Editing a minibinder against a Marinomonas toxin

The target is a toxin from Marinomonas, or possibly one domain of it. Its binding site is mostly helical, with contributions from a strand and a loop. All structures and effects on binding described here are computed, so they are presumably sensible guesses rather than measurements.

Target sequence: MKGFALEISAIAQKDLEHIYQYSLSEWGVHRASHYLSAIQSKLIELSDNPKMGQERPDLLTNTRIVFVGSHIIFYLITEQRLEILRVLHERQDQINYFEQ

Starting binder, 85 residues: DELEEEFRRNNIEYHKFAILNIKRTPENARRALELARKEKEVAERMLEKGIGDKEELEGLIEFLDEEIEMLEEMLEELEEEEEEE

Predicted complex (target, then binder):
């Protein structure tokens, strides 16, 4: 019943805003709304099942990923907290984004 | 072009709120409802005036109708749970 406390980092918030704005310009408001809703549903699913993602310790300790649409959610699990680190397009170079 | 600007603000505000405030609480549900209803109202006014893409606006309104119905049901459940002892 209780999920993890989900927090979205300031950088991930900007990622989500950019994704929505890009989606609006490319697909229009209807498709963009559905796409963002799919991301929201995945975030809710994560808060209920934080360990569902694939472990990626090569990026950062305790980092996991899940896919949604053409994007990847990067997150951490600590002491009943789930922190969203980034939301990046699947074709981006993931290692460079974390080392910058 | 005040209506198009109002639409852009409401559309962005609703989706930003919805994605950033996913915890199911009565406060979040009430705020999401307020924003969704306002976005729908503005979209309907744009349709009436022939501003914007008709198909996109009709799809958005249908999407928002579904969201509003879900939020109304969720809010009723959340408020009942808070009042029960």

The binder's first helix supplies most of the interface, running from Phe7 on the target's Val29 to Leu20 on the target's Ile8 and Gln13. Ile22, in the following loop, meets a nonpolar patch, while the binder's third helix adds Glu56, Leu60 and Phe63. Each step edits the best design so far, called the template, and is judged against it.

The first step is I12L+E56I+L60E, and its predicted effect is strongly negative. In the template, Ile12 grazes the target's Tyr20, Glu56 hydrogen-bonds to the target backbone at Val29 and His30, and Leu60 rests on that valine. Isoleucine's side chain cannot make those bonds, and glutamate brings charge to a nonpolar contact. Either could matter, but the variant has no reliable bound structure to inspect.

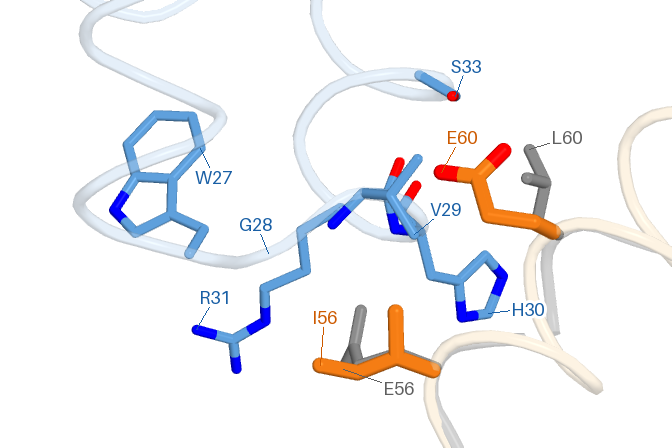
E56I+L60E laid onto the template's pose near target Val29 and His30, with old side chains gray, new ones orange and target residues blue. Throughout, dashed lines are the polar contacts of just the one model drawn; the text follows the consensus of the predictions, so the two can differ.

With K16R, in the first helix, predicted affinity is about unchanged. Lysine and arginine are both positive, and each forms a salt bridge with the target's Glu17. Binder Ile19 loses touch with target Ile39 and Leu43, and the starting design remains the template.

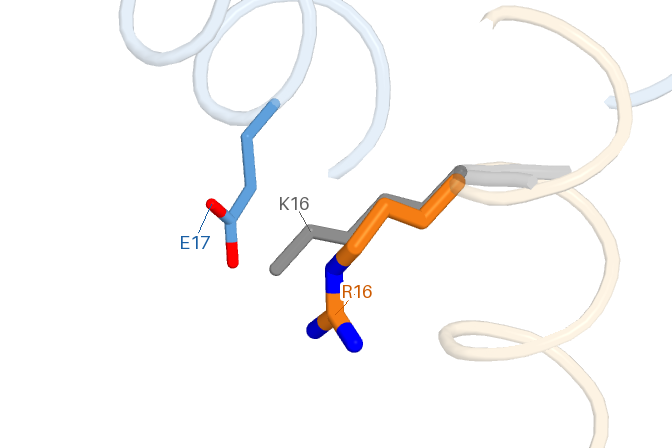
K16R beside the target's Glu17.

F7W+G59S+F63L is predicted to be very harmful. Originally Phe7 touches target Val29, Gly59 skims target His30, and Phe63 lies across target Ser33, His34 and Ser37. Added bulk at the first two positions or the lost ring at the third could be responsible, but the variant cannot be placed with confidence.

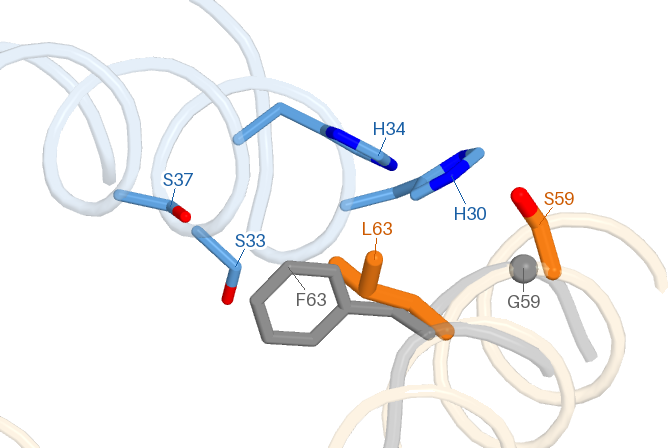
G59S+F63L overlaid on the template's pose, with target His30, Ser33, His34 and Ser37.

For I19A+L60A+F63L, predicted affinity is much lower. Binder Ile19 normally nestles among target Leu16, Ile39, Gln40 and Leu43, while Leu60 and Phe63 provide the third helix's nonpolar contacts. Shrinking all three plausibly removes too much buried surface, and no dependable binding arrangement emerges.

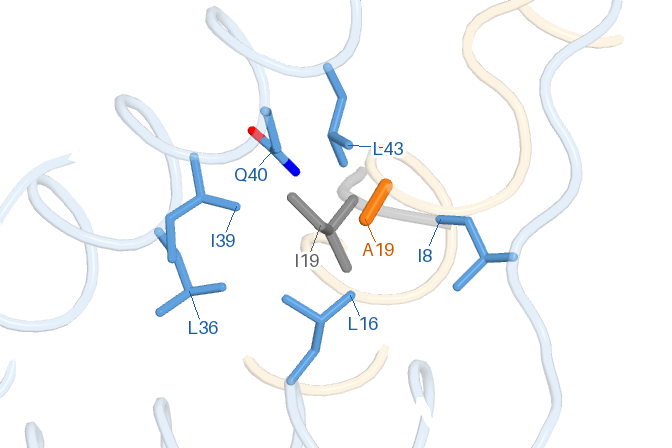
I19A among target Leu16, Ile39, Gln40 and Leu43.

Next comes N11F+I22L+E56D, whose predicted effect is strongly positive. In the first helix, Asn11 touched and hydrogen-bonded to target Tyr20, whereas Phe11 settles against target Leu24, Val29, Ala32, Ser33 and Leu36. Leu22 keeps the loop's contacts with target Leu6, Leu43 and Ile44. The shorter Asp56 preserves the backbone hydrogen bonds and also fits against target Gly28 and Val29.

Elsewhere, binder Arg8 gains a hydrogen bond to target Gln21 and contact with target Leu24, and binder Lys16 takes over from His15 against target Tyr20. Burying a ring in a largely hydrophobic patch is an attractive explanation, though no edit is tested alone. All three enter the template.

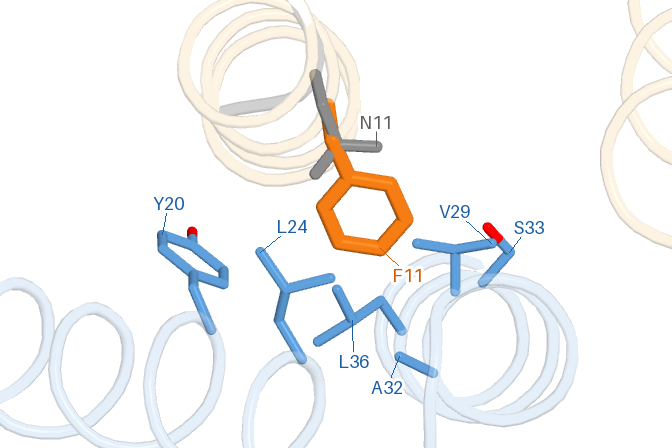
N11F with target Tyr20, Leu24, Val29, Ala32, Ser33 and Leu36.

A18F makes predicted affinity much lower. The small first-helix alanine only brushes target Gln40, and phenylalanine presses against it, but binder Arg8 and His15 lose their hydrogen bonds to target Gln21 and Ser33. The ring may gain its contact by nudging the helix out of place.

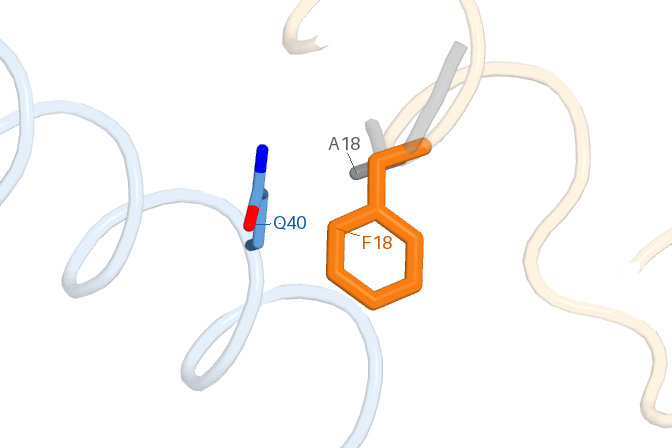
A18F next to the target's Gln40.

The predicted effect of R8E+R37K+D56E is negative. Glu8 still touches target Leu24 but loses the hydrogen bond to target Gln21. Glu56 keeps its backbone bonds while giving up aspartate's close fit against target Gly28 and Val29. Position 37, in the binder's second helix, has no lasting target contact either way, making the other edits likelier causes.

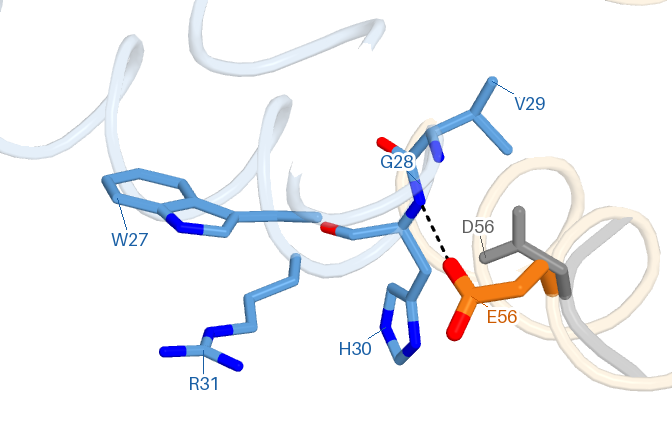
D56E beside target Gly28, Val29 and His30.

L20F, late in the first helix, is predicted to be very harmful. Phenylalanine retains leucine's contacts with target Ile8 and Gln13 and reaches target Leu16, yet binder Arg8 loses its bond to target Gln21. A rigid ring may be too large here, even though it touches more of the target.

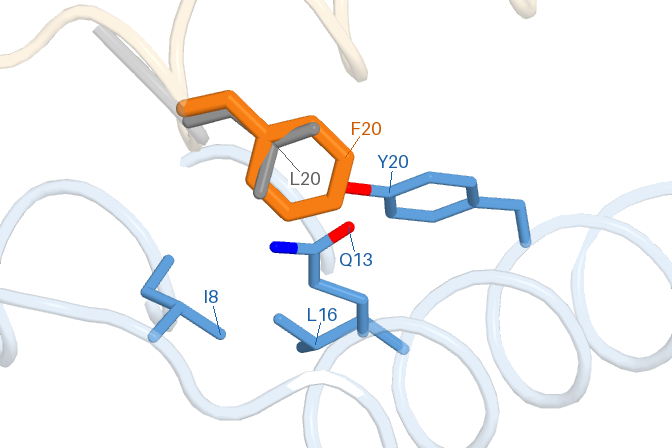
L20F with target Ile8, Gln13 and Leu16.

After F11L+I19L+L60A, predicted affinity is far lower, and no trustworthy complex results. The edits remove Phe11's ring from its hydrophobic patch, change the branching of Ile19 against target Tyr20, Ile39 and Gln40, and shorten Leu60 beside target Val29. Every replacement is nonpolar, which suggests that size and shape matter as well as hydrophobicity.

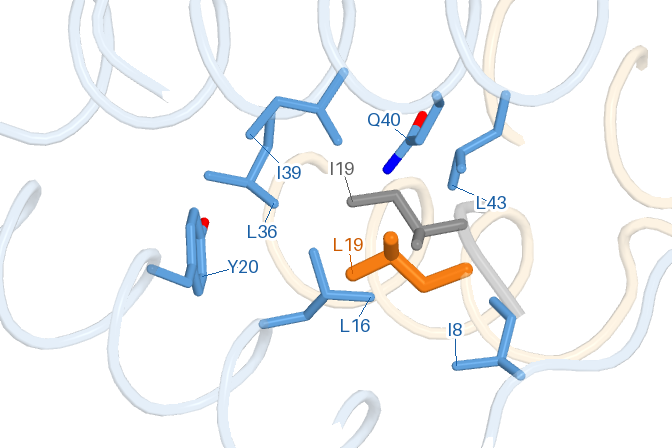
I19L among target Tyr20, Ile39 and Gln40.

K16V has a strongly negative predicted effect. Lysine pairs its charged tip with target Glu17 and lies against target Tyr20. Valine is short, uncharged and less comfortable in a helix, any of which might explain the result, although its placement is too uncertain to show new contacts.

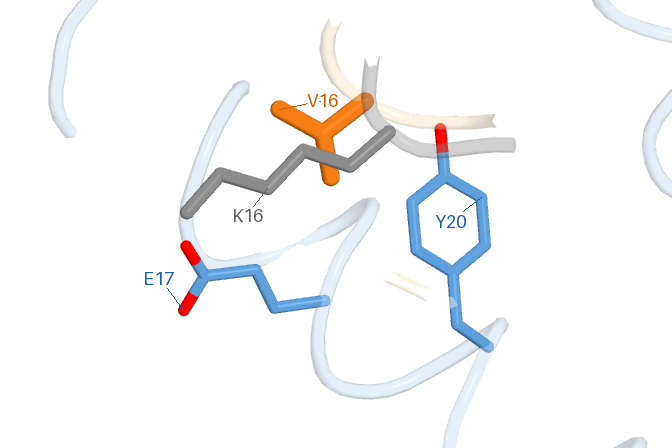
K16V near target Glu17 and Tyr20.

L20A is predicted to be very harmful. Alanine hardly reaches target Ile8 and loses target Gln13, and the bond from binder Arg8 to target Gln21 disappears again. Together with L20F, this suggests a spot with a narrow size preference that leucine satisfies.

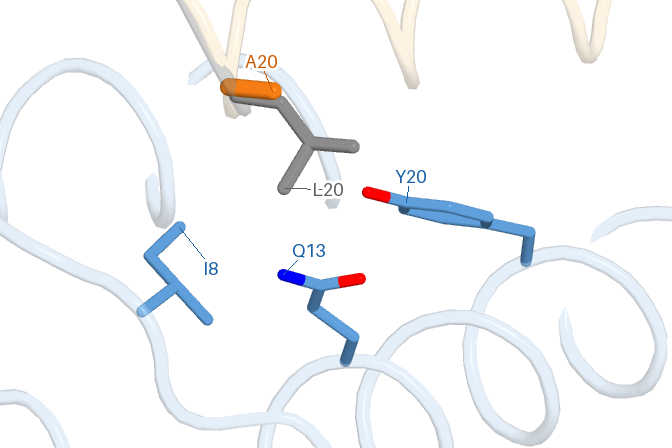
L20A with target Ile8, Gln13 and Tyr20.

K16R is tried on the current template, and predicted affinity is higher. Arginine keeps both the salt bridge to target Glu17 and the contact with target Tyr20, so the partners alone do not explain the gain. Its flat charged group may suit the tyrosine ring, which position 16 did not engage when the same edit was neutral. Arg16 is carried forward.

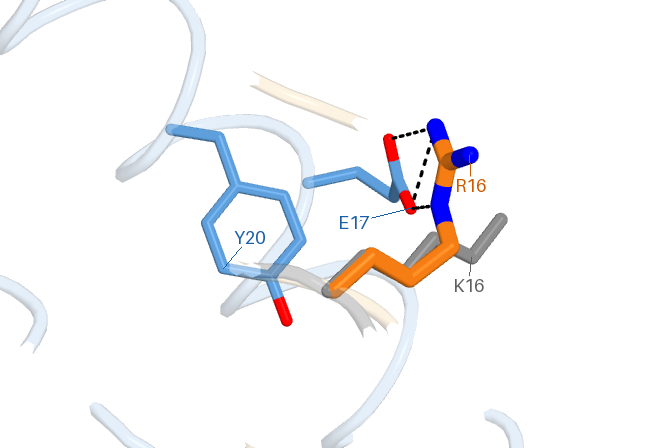
K16R beside target Glu17 and Tyr20.

H15Y+L20H+F63Y gives lower predicted affinity. Like histidine, Tyr15 touches target Ser33 and Leu36, but it bonds to the backbone of that serine and also to target Ser37. Tyr63 hydrogen-bonds to the same Ser37, and His20 keeps leucine's partners. The new bonds may not repay the cost of stripping water from polar groups, or a ring may again fit poorly at position 20.

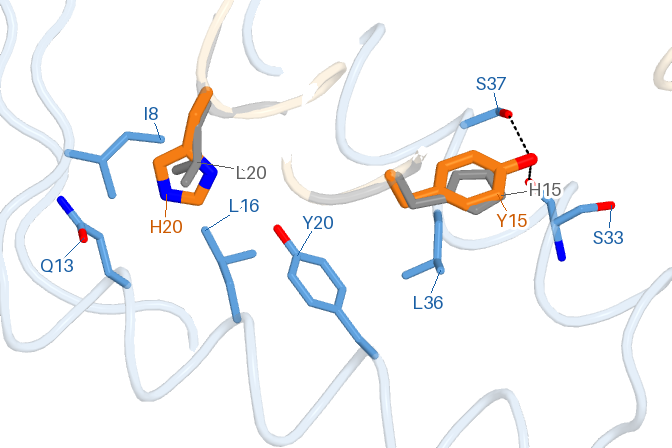
H15Y+L20H with target Ile8, Gln13, Ser33, Leu36 and Ser37.

F7L, early in the first helix, is predicted to be helpful. Both side chains rest on target Val29, so the contacts offer no clear reason. Perhaps the smaller leucine fits more easily near the binder's Phe11, one turn away. Leu7 joins the template.

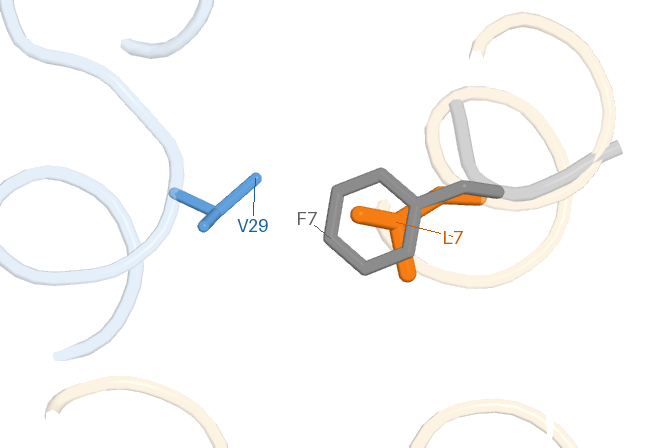
F7L against the target's Val29.

L60A alone is predicted to be harmless. Alanine still reaches target Val29 from the third helix, although binder Ile12 loses contact with target Leu24. This hints that the earlier combinations containing L60A suffered mainly from their other edits, bearing in mind that the templates differ. With no gain, Leu60 stays.

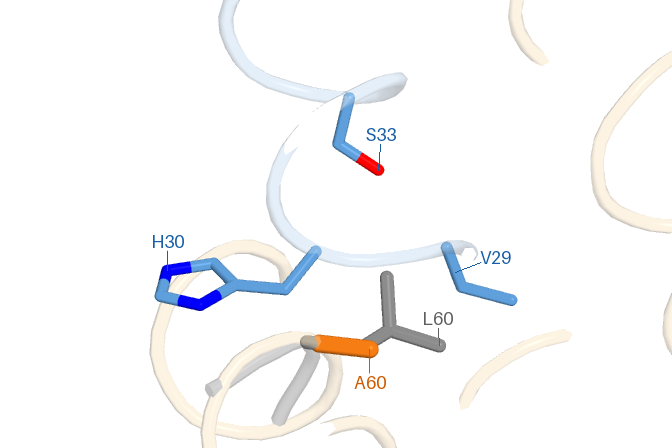
L60A near target Val29, His30 and Ser33.

The predicted effect of A18N is roughly neutral. Asparagine makes fuller contact with target Gln40 than alanine does. A modest polar side chain seems to be accommodated where bulky phenylalanine was not, but the template keeps Ala18.

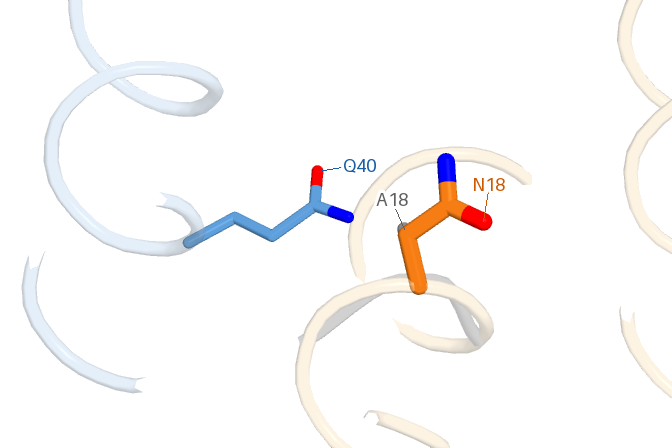
A18N beside the target's Gln40.

A18N+A29V+L60A leaves predicted affinity about the same. Asn18 and Ala60 touch target Gln40 and Val29 as they did separately, and the binder's own position 29, in the second helix, makes no persistent target contact before or after. Binder Ile12 trades target Leu24 for Gln21. None of these edits is kept.

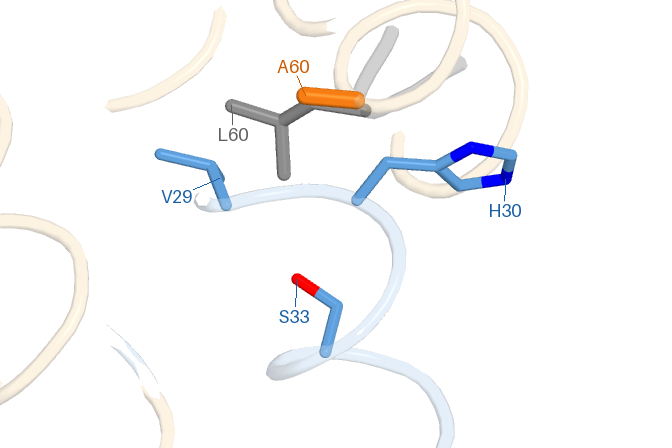
L60A with target Val29, His30 and Ser33.

With L71R, the predicted effect is neutral. Leu71, in the third helix, has no stable target partner, and the longer arginine only grazes target Gln40. The position is probably too peripheral to contribute much, and the template is unchanged.

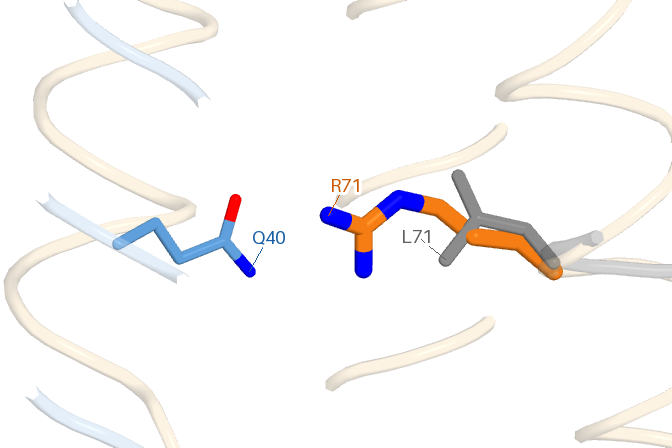
L71R near the target's Gln40.

The best design overall carries F7L+N11F+K16R+I22L+E56D. Its predicted affinity is much higher than that of the starting binder, and its interface is modelled with confidence.

Final sequence: DELEEELRRNFIEYHRFAILNLKRTPENARRALELARKEKEVAERMLEKGIGDKEDLEGLIEFLDEEIEMLEEMLEELEEEEEEE

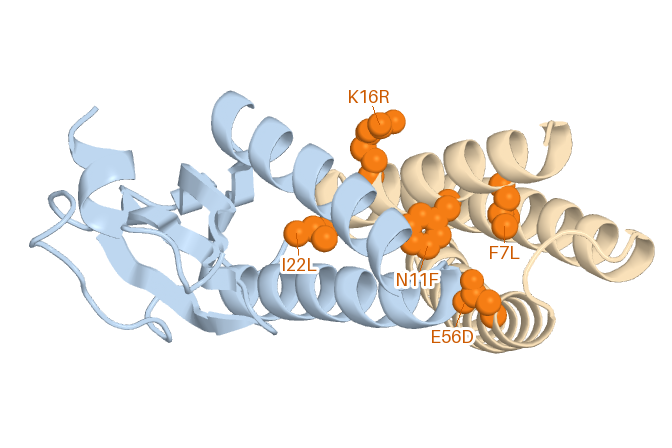
The final complex, with the target pale blue, the binder pale orange and side chains that differ from the start as orange spheres.

Against this target, the predictions favor a well-fitted hydrophobic face along the binder's first helix and following loop. Leu7 meets target Val29, Phe11 covers the patch between target Leu24 and Leu36, Ile19 lies against target Tyr20 and Gln40, Leu20 meets target Ile8 and Gln13, and Leu22 covers target Leu6, Leu43 and Ile44. The rings of binder His15 and Phe63 sit around target Ser33.

The favored charged residues are arginine at binder position 16, serving target Glu17 and Tyr20, and aspartate at 56, bonding to the target backbone at Val29 and His30. The preferences at binder positions 7, 16 and 20 rest on single edits, whereas the others come from combinations and are less certain.

The predictions disfavor a bulky ring at binder position 18, either alanine or phenylalanine at 20, a short uncharged residue at 16, and trimming several nonpolar contacts at once. They tolerate asparagine at 18, valine at 29, alanine at 60 and arginine at 71. Overall, they appear to reward a side chain that fits its site more than one that simply adds contacts.